The target was a DUF2922 domain-containing protein from Acidobacteriota, and the sequence used may be just one domain of it. Its site was a largely helical surface, rich in arginine and lysine, with a neighbouring loop.

Target sequence: MKTFEVQFRYRDRNEVTVESTVKVDASSLPGAVGKAAREFVKGLDRKQRFDMNKNGLEITAKSVATTTSAQAETPSAEAAAR

Starting antibody Fv: VH: QVQLQQSGPELVRPGASVKMSCKASGYTFTKYLMHWVKQRPGQALEWIGMISPDDGETTLNQKFRGKATLNVDKSSNTAYMQLSSLTSEDSAVYYCARDSYGLDYWGQGTTLTVSS VL: DIQMTQSPASLSASVGETVTITCRASENVDWELTWYQQKQGKSPQLLVYNADKLAEGVPSRFSGSGSGTQFSLKINSLQPEDFGGYFCQHFSFSSSTFGGGTKLEVK

Structure prediction before any mutation:
């Protein structure tokens, strides 16, 4: 499992850019994008989803350094102290 | 307070057209989709369509294409629905409803009676 | 088009009982299911959105559950004001379908 940072970006019908970043743990980049997208869309109201679907959605994803994850990588010092 | 105030009841003859209104207050009109819903007496709700008030773009249930036309007037925060070529099957209560995560505020309904 | 099958069509219960109403979608709709209450002669009122989230002001005795194709609305410890009609609805950005409704009556 790795931590991924997935950024979502779209323009609403008033030309305002809406941005959100979701951090998720996943075993692959496609899995991370899918997981993050479900969380992102579930948080949108219907007007936001309408605008996103009409104007398009930009998705940028990258793996990030893991410092606090309970994954097979290095556990955080705070998690170990518990 | 969010309110949707619909126009009064209509009694019309077959073949006519009718235009009903839904005036919104208490929120930013252009930030939410507006829906129209039909309910015949004792029947389930039926979705007619929705309109995005900021640019007037509509999506209609295919069943209502050619029957219903949706519009908005942003300056008066009012949504409109026109029904054409009326028949007795169009006799119903018609609701407007605001959409956020679901239809969270509804108008009181406009009763349409189509009578020969 | 997605069909929403709601059951039962009618249900009798006493104040204080717990009831469950179900809604089945003809295909996967993920979490996109909404529940409404409609009292006779009145406009519907939103109860539950995103399958399991209570709308503002809805008493905690109401709860929604399910995902995919099977959904339930549960009302714990029925109160007199809970009798009336209940509808589920699926939304997509391109269409919507309501369930056939459930009439909840006092026994």
């Amino acid at each position: 499992m790795k931590t991924f940072e997935v950024q979502f970006r779209y323009r609403d019908r008033n030309e305002v850019t809406v941005e959100s970043t979701v951090k998720v743990d996943a075993s692959s980049l496609p899995g991370a994008v899918g997981k993050a997208a479900r969380e992102f869309v579930k948080g949108l109201d219907r007007k936001q989803r309408f605008d996103m679907n009409k104007n398009g959605l930009e998705i940028t994803a990258k793996s990030v350094a893991t410092t606090t994850s309970a994954q097979a990588e290095t556990p955080s010092a705070e998690a170990a102290a518990r | 307070q969010v309110q949707l105030q619909q126009s009064g009841p209509e009694l019309v003859r077959p073949g006519a057209s009718v235009k009903m209104s839904c005036k919104a207050s208490g929120y930013t009109f252009t930030k939410y989709l507006m829906h129209w819903v039909k309910q015949r007496p004792g029947q389930a709700l039926e979705w007619i369509g929705m309109i995005s008030p900021d640019d007037g773009e509509t999506t209609l249930n295919q069943k209502f294409r050619g029957k219903a036309t949706l519009n908005v007037d942003k300056s008066s925060n009012t949504a409109y629905m026109q029904l054409s070529s009326l028949t007795s099957e169009d006799s119903a209560v018609y609701y407007c409803a605001r959409d956020s995560y679901g239809l969270d505020y509804w108008g009181q309904g406009t009763t349409l009676t189509v009578s020969s | 088009d997605i069909q929403m099958t709601q059951s039962p069509a009618s249900l009798s219960a006493s104040v204080g009982e717990t009831v469950t109403i179900t809604c089945r979608a003809s295909e996967n709709v993920d979490w996109e299911l909404t529940w409404y209450q409609q009292k006779q002669g009145k406009s519907p009122q939103l109860l539950v959105y995103n399958a399991d989230k209570l709308a503002e002001g809805v008493p905690s005795r109401f709860s929604g559950s399910g995902s995919g194709t099977q959904f339930s609305l549960k009302i714990n410890s029925l109160q007199p004001e809970d009798f009336g009609g209940y509808f589920c609805q699926h939304f997509s950005f391109s269409s919507s379908t309501f369930g056939g409704g459930t009439k909840l009556e006092v026994k």

All structures and outcomes here were computational predictions, not measurements, so experiments might show different effects on binding. Antibody residues are labelled VH or VL and numbered sequentially along each chain, and residues without a chain label belong to the target.

## Candidate 1: VH 57

With VH p.Glu57Trp, the design scored below the starting antibody. VH Glu57, in CDR-H2, had formed salt bridges with Arg13 and Lys54 while resting against Phe50. Tryptophan lay against Phe50 and Lys54 but could not pair with a charge, and its extra surface apparently did not make up for that.

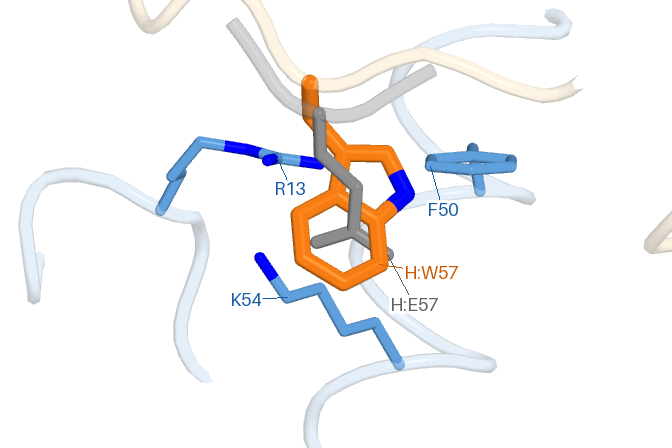
VH p.Glu57Trp with target Arg13, Phe50 and Lys54, showing the old side chain in gray, the new one in orange and the target's residues in blue. In every panel, a dashed line is a polar contact in that particular model; the text follows the consensus of the predictions, so the two can differ.

## Candidate 2: VH 100 and VL 34

The pair VH p.Ser100Tyr and VL p.Thr34Arg was predicted to be severely damaging. VH Ser100 in CDR-H3 had shared a backbone-to-backbone hydrogen bond with Arg46, which VL Thr34 in CDR-L1 only grazed. The candidate could not be placed reliably on the target. Crowding, or a new positive charge near Arg46, may have been responsible.

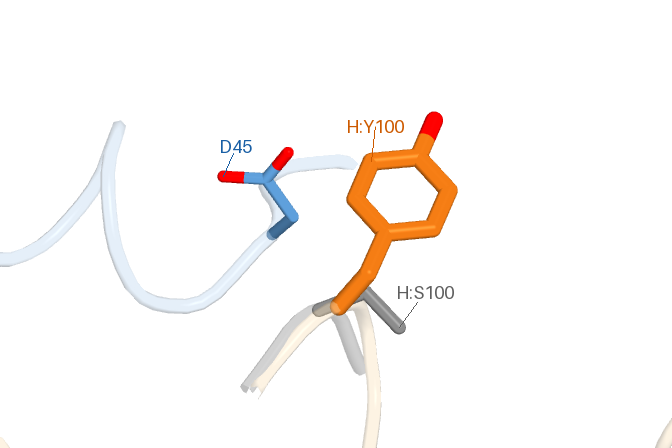
VH p.Ser100Tyr laid onto the earlier design's pose, with target Asp45.

## Candidate 3: VH 54, VH 55 and VL 34

Combining VH p.Asp54Ser, VH p.Asp55Ser and VL p.Thr34Leu scored far below the start. In CDR-H2, VH Asp54 had paired with Lys47, although it sat near the like-charged Asp51, and VH Asp55 had paired with Arg13. No dependable binding mode emerged. Removing acids that faced a basic surface was a plausible cause, though the leucine near Arg46 could also have contributed.

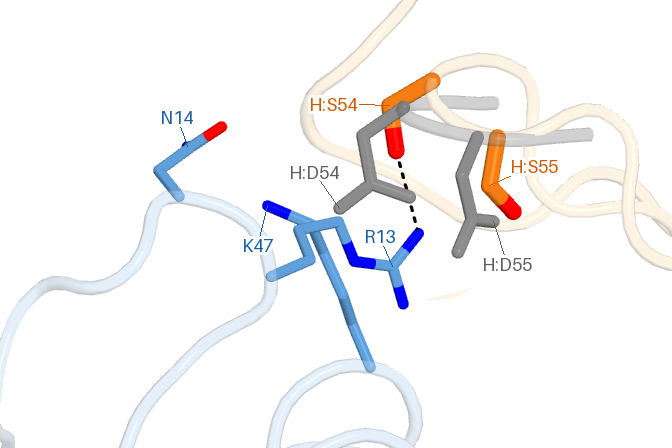
VH p.Asp54Ser and p.Asp55Ser with target Arg13, Asn14 and Lys47.

## Candidate 4: VH 52

With VH p.Ser52Phe, the modelled interface improved, and this candidate became the best design so far. The small CDR-H2 serine had touched only Phe50, whereas phenylalanine also reached Arg13 and Lys47. Arginine and lysine have long nonpolar stems that can lie against a ring, so better filling of this space probably helped.

Nearby, VH Asp54 gained a hydrogen bond to Asn14 and no longer sat close to Asp51. VL Asn50 gained a hydrogen bond to Arg49 but stopped resting against Lys42, and VH Glu57 lost touch with Phe50.

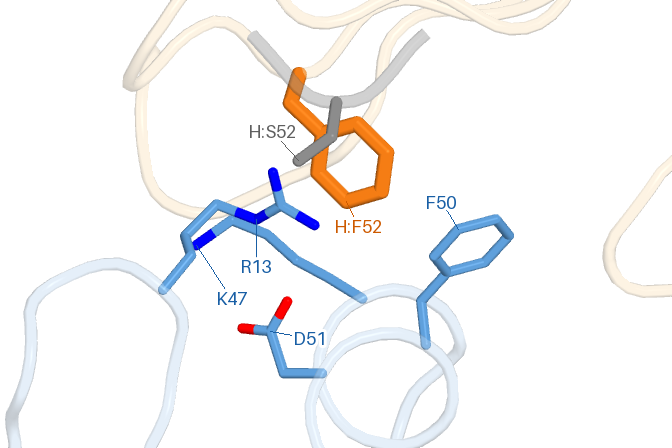
VH p.Ser52Phe with target Arg13, Lys47, Phe50 and Asp51.

## Candidate 5: VL 91

VL p.Phe91Asn was expected to reduce affinity sharply relative to candidate 4. The CDR-L3 ring had nestled against Arg46 and Phe50, while the smaller, polar asparagine merely brushed Arg46. Salt bridges appeared elsewhere, from VH Asp54 to Arg13 and from VL Glu32 to Arg46, but seemingly could not compensate for the lost packing and the lost hydrogen bond to Asn14.

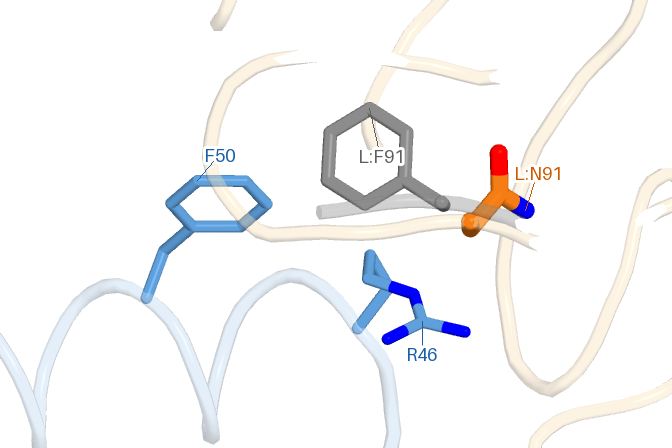
VL p.Phe91Asn with target Arg46 and Phe50.

## Candidate 6: VH 101 and VL 31

Together, VH p.Tyr101Lys and VL p.Trp31Tyr scored far below the best design so far. VH Tyr101 in CDR-H3 had covered Gly43, Leu44 and Asp45 and hydrogen-bonded to the Gly43 backbone. VL Trp31 in CDR-L1 had lain across Arg38, Val41 and Lys42. The modelling gave no trustworthy complex to compare. Trading a ring for a positive charge at such a basic site looked the likelier problem, but neither replacement was tested alone.

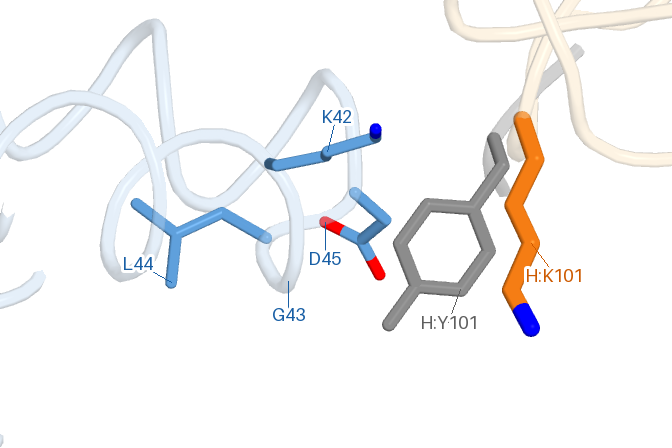
VH p.Tyr101Lys with target Lys42, Gly43, Leu44 and Asp45.

## Candidate 7: VL 93

VL p.Phe93Met was predicted to be tolerated, scoring about level with candidate 4, which remained the best design so far. The CDR-L3 phenylalanine had contacted Arg49, Phe50 and Asn53, and methionine kept Phe50 and Asn53. A flexible hydrophobic side chain thus seemed to serve as well as a ring here.

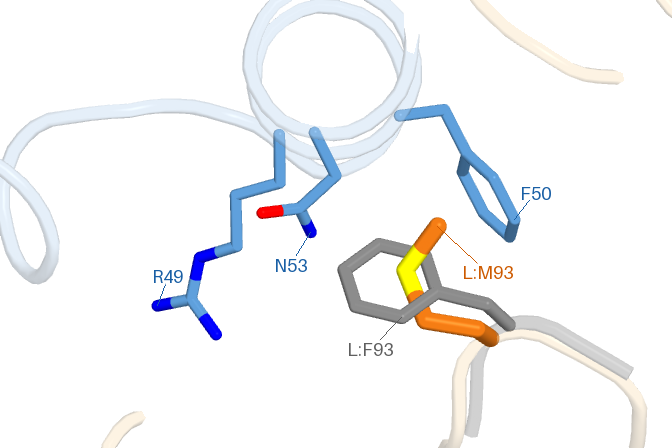
VL p.Phe93Met with target Arg49, Phe50 and Asn53.

## Candidate 8: VL 31

With VL p.Trp31Asp, the modelled interface deteriorated greatly. Aspartate formed a salt bridge with Arg49 but gave up the tryptophan's coverage of Arg38, Val41 and Lys42. The antibody shifted: VH Lys31 and VH Tyr32 found new contacts, while VH Leu33 left Arg46 and Lys47, and VH Met50 left Phe50. Even on a positively charged target, an acid appeared to be a poor substitute for a ring lying over a nonpolar patch.

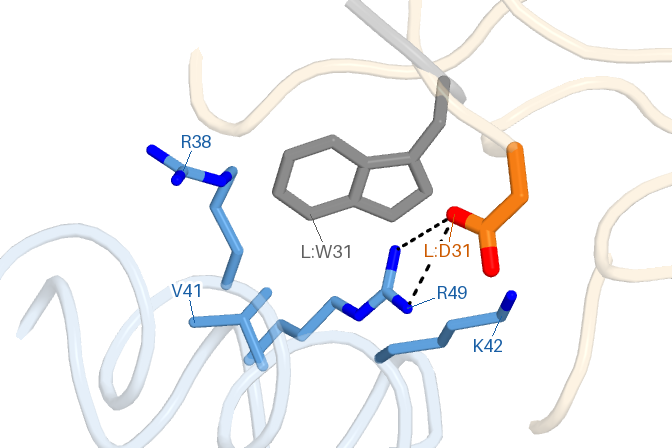
VL p.Trp31Asp with target Arg38, Val41, Lys42 and Arg49.

## Candidate 9: VH 31, VH 54 and VH 55

The set VH p.Lys31Arg, VH p.Asp54Tyr and VH p.Asp55Ser was predicted to be highly damaging. VH Lys31 in CDR-H1 had made only marginal contact with Lys47, whereas the aspartates had engaged Arg13, Asn14 and Lys47. The candidate's position on the target was left uncertain. As in candidate 3, both acids were gone, which suggested that their charge mattered without showing which mattered more.

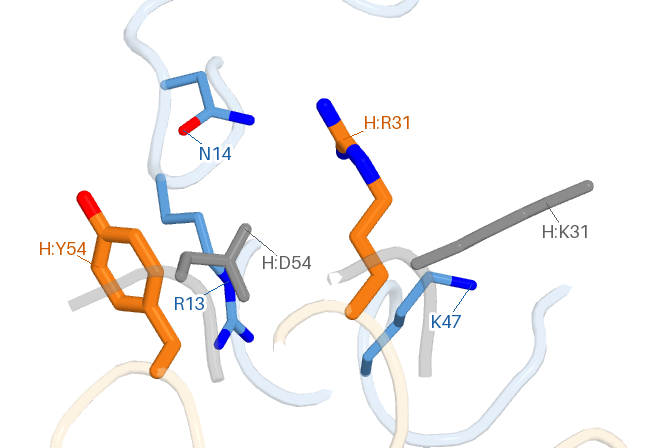
VH p.Asp54Tyr and p.Lys31Arg with target Arg13, Asn14 and Lys47.

## Candidate 10: VH 100 and VH 101

VH p.Ser100Tyr with VH p.Tyr101Gly was expected to reduce affinity substantially. The original residues had held the stretch from Gly43 to Arg46, and the candidate yielded no convincing complex. Moving the tyrosine back one position may have crowded the backbone bond to Arg46, while glycine offered no side chain to cover Gly43, Leu44 and Asp45.

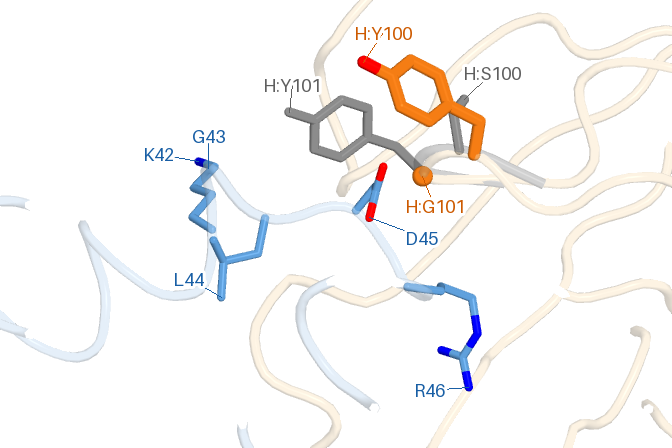
VH p.Tyr101Gly and p.Ser100Tyr with target Lys42, Gly43, Leu44, Asp45 and Arg46.

## Candidate 11: VH 32, VL 50 and VL 91

A candidate carrying VH p.Tyr32Phe, VL p.Asn50Glu and VL p.Phe91Thr scored below the best design so far. VH Phe32 settled against Lys47, which the tyrosine had only skimmed. In CDR-L2, VL Glu50 exchanged the asparagine's hydrogen bonds to Arg49 and the Lys42 backbone for one to the Arg46 backbone, and it touched Asp45. VL Thr91 contacted and hydrogen-bonded to Arg46 but missed Phe50.

The antibody moved, and VH Leu33 and VH Met50 lost the same contacts as in candidate 8. That lost packing may have outweighed the new bonds, though no single replacement could be blamed.

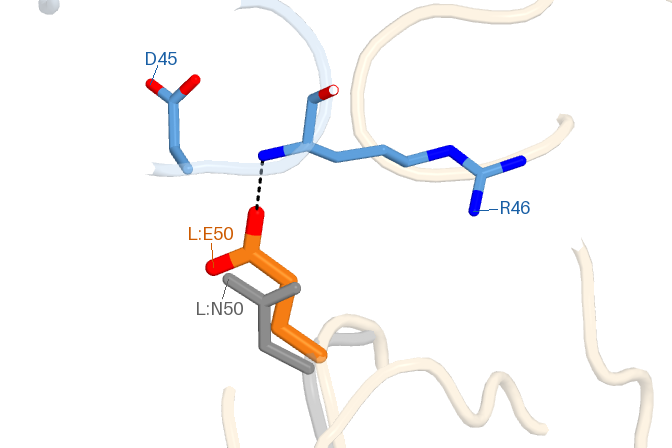
VL p.Asn50Glu with target Asp45 and Arg46, the old binder being laid onto the new pose.

## Candidate 12: VH 99

On its own, VH p.Asp99Asn was predicted to be severely damaging. This CDR-H3 aspartate had sat against Arg46 and formed a salt bridge with it, and the asparagine version had no credible placement. Since the two side chains are almost the same size, the result pointed to the negative charge as the important feature.

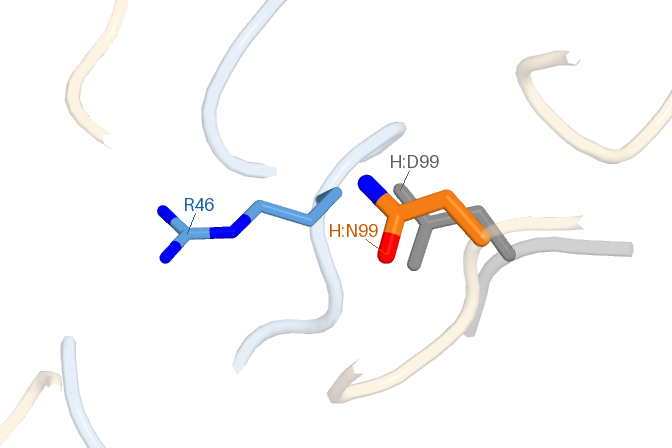
VH p.Asp99Asn with target Arg46.

## Candidate 13: VH 101, VL 31 and VL 93

The combination of VH p.Tyr101Phe, VL p.Trp31Phe and VL p.Phe93Met scored above candidate 4 and took over as the best design so far. VH Phe101 still covered Gly43, Leu44 and Asp45, without the tyrosine's hydrogen bond. VL Phe31 kept Arg38, Val41 and Lys42, and VL Met93 behaved as in candidate 7.

Elsewhere, VL Asp30 paired with Arg38, VL Glu32 paired with Arg46, and VL Asn50 returned to rest against Lys42, while VH Asp54 lost Arg13 and Asn14. The smaller side chains may have let VL seat better. The methionine had been neutral alone, but the gain could be credited only to the group.

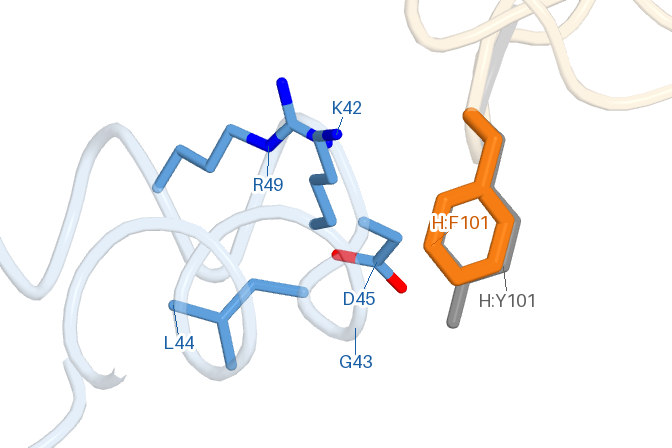
VH p.Tyr101Phe with target Lys42, Gly43, Leu44, Asp45 and Arg49.

## Candidate 14: VH 33, VH 52 and VL 31

After VH p.Leu33Tyr, VH p.Phe52Trp and VL p.Phe31Asp, the modelled interface deteriorated markedly from candidate 13. VH Tyr33 in CDR-H1 kept the leucine's contacts with Arg46, Lys47 and Phe50 and added a hydrogen bond to Arg13, but VH Trp52 lost Phe50. VL Asp31 again abandoned the Val41 patch for Arg49.

The binding position shifted, breaking the salt bridges of VH Asp54 and VH Asp55 and a backbone hydrogen bond between VH Thr30 and Lys47. The aspartate had been damaging alone, so the larger rings could not be judged separately.

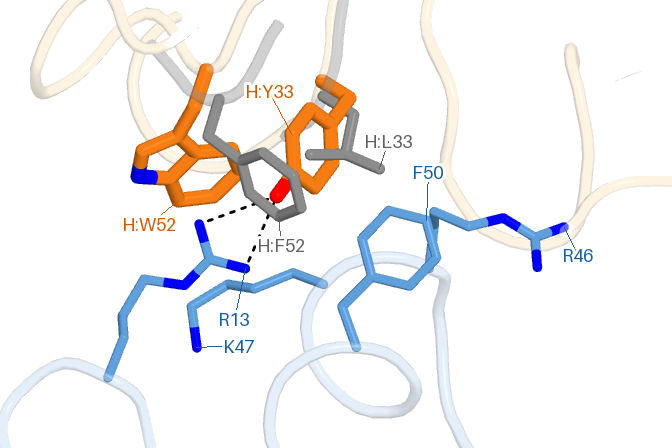
VH p.Leu33Tyr and p.Phe52Trp with target Arg13, Arg46, Lys47 and Phe50.

## Candidate 15: VH 54 and VL 92

VH p.Asp54Glu with VL p.Ser92Phe was expected to enhance affinity over candidate 13, and both replacements were kept. The longer glutamate retained the salt bridge to Lys47 and restored the hydrogen bond to Asn14. In CDR-L3, VL Phe92 leaned on Asn53, where the serine had scarcely reached Phe50.

VL Thr34 and VL Gln89 also gained hydrogen bonds to Arg46, which lost its salt bridge with VL Glu32, and VL Met93 extended to Lys54. Either replacement, or both, could have driven the gain.

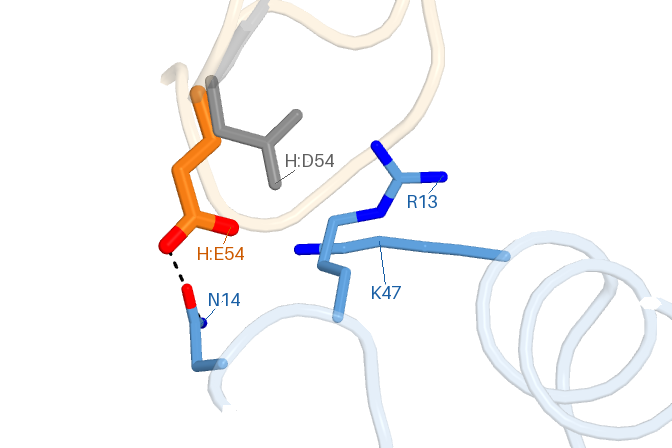
VH p.Asp54Glu with target Arg13, Asn14 and Lys47.

## The resulting design

Candidate 15 was the best overall, scoring far above the start with a confidently predicted interface. It carried VH p.Ser52Phe, p.Asp54Glu and p.Tyr101Phe, together with VL p.Trp31Phe, p.Ser92Phe and p.Phe93Met.

Final sequences: VH: QVQLQQSGPELVRPGASVKMSCKASGYTFTKYLMHWVKQRPGQALEWIGMIFPEDGETTLNQKFRGKATLNVDKSSNTAYMQLSSLTSEDSAVYYCARDSFGLDYWGQGTTLTVSS VL: DIQMTQSPASLSASVGETVTITCRASENVDFELTWYQQKQGKSPQLLVYNADKLAEGVPSRFSGSGSGTQFSLKINSLQPEDFGGYFCQHFFMSSSTFGGGTKLEVK

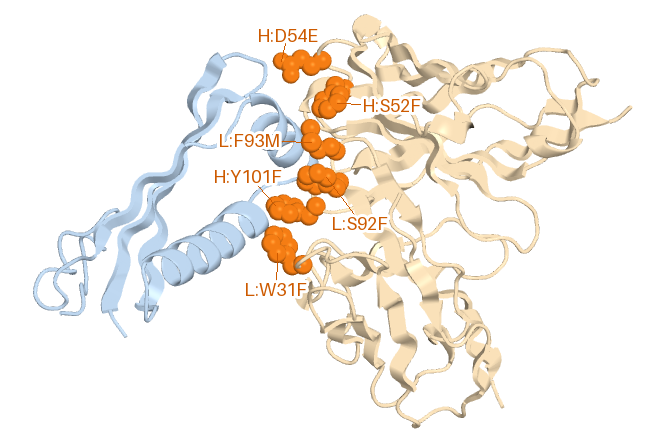
The whole final complex, with the target in pale blue, the binder in pale orange and the side chains that differ from the start as orange spheres.

## What this target wants from a binder

The predictions favored acids placed against particular basic residues: VH Asp99 at Arg46, VH Glu57 at Arg13 and Lys54 and, on evidence from combined replacements, acids at VH 54 and VH 55 for Lys47 and Arg13.

They also favored rings over the site's nonpolar surfaces. Phenylalanine suited VH 52, among Arg13, Lys47 and Phe50, and VL 91, against Arg46. The best design also had it at VL 31 over Val41, at VH 101 over Gly43 to Asp45, and at VL 92 beside Asn53. VL 93 accepted either methionine or phenylalanine.

The changes to avoid, by these predictions, were neutralising those acids and putting small polar or acidic side chains at VL 31 or VL 91, even when new salt bridges resulted. Tyrosine at VH 100 and added positive charge at VH 101 or VL 34 also fared badly, though they were only tried in combinations.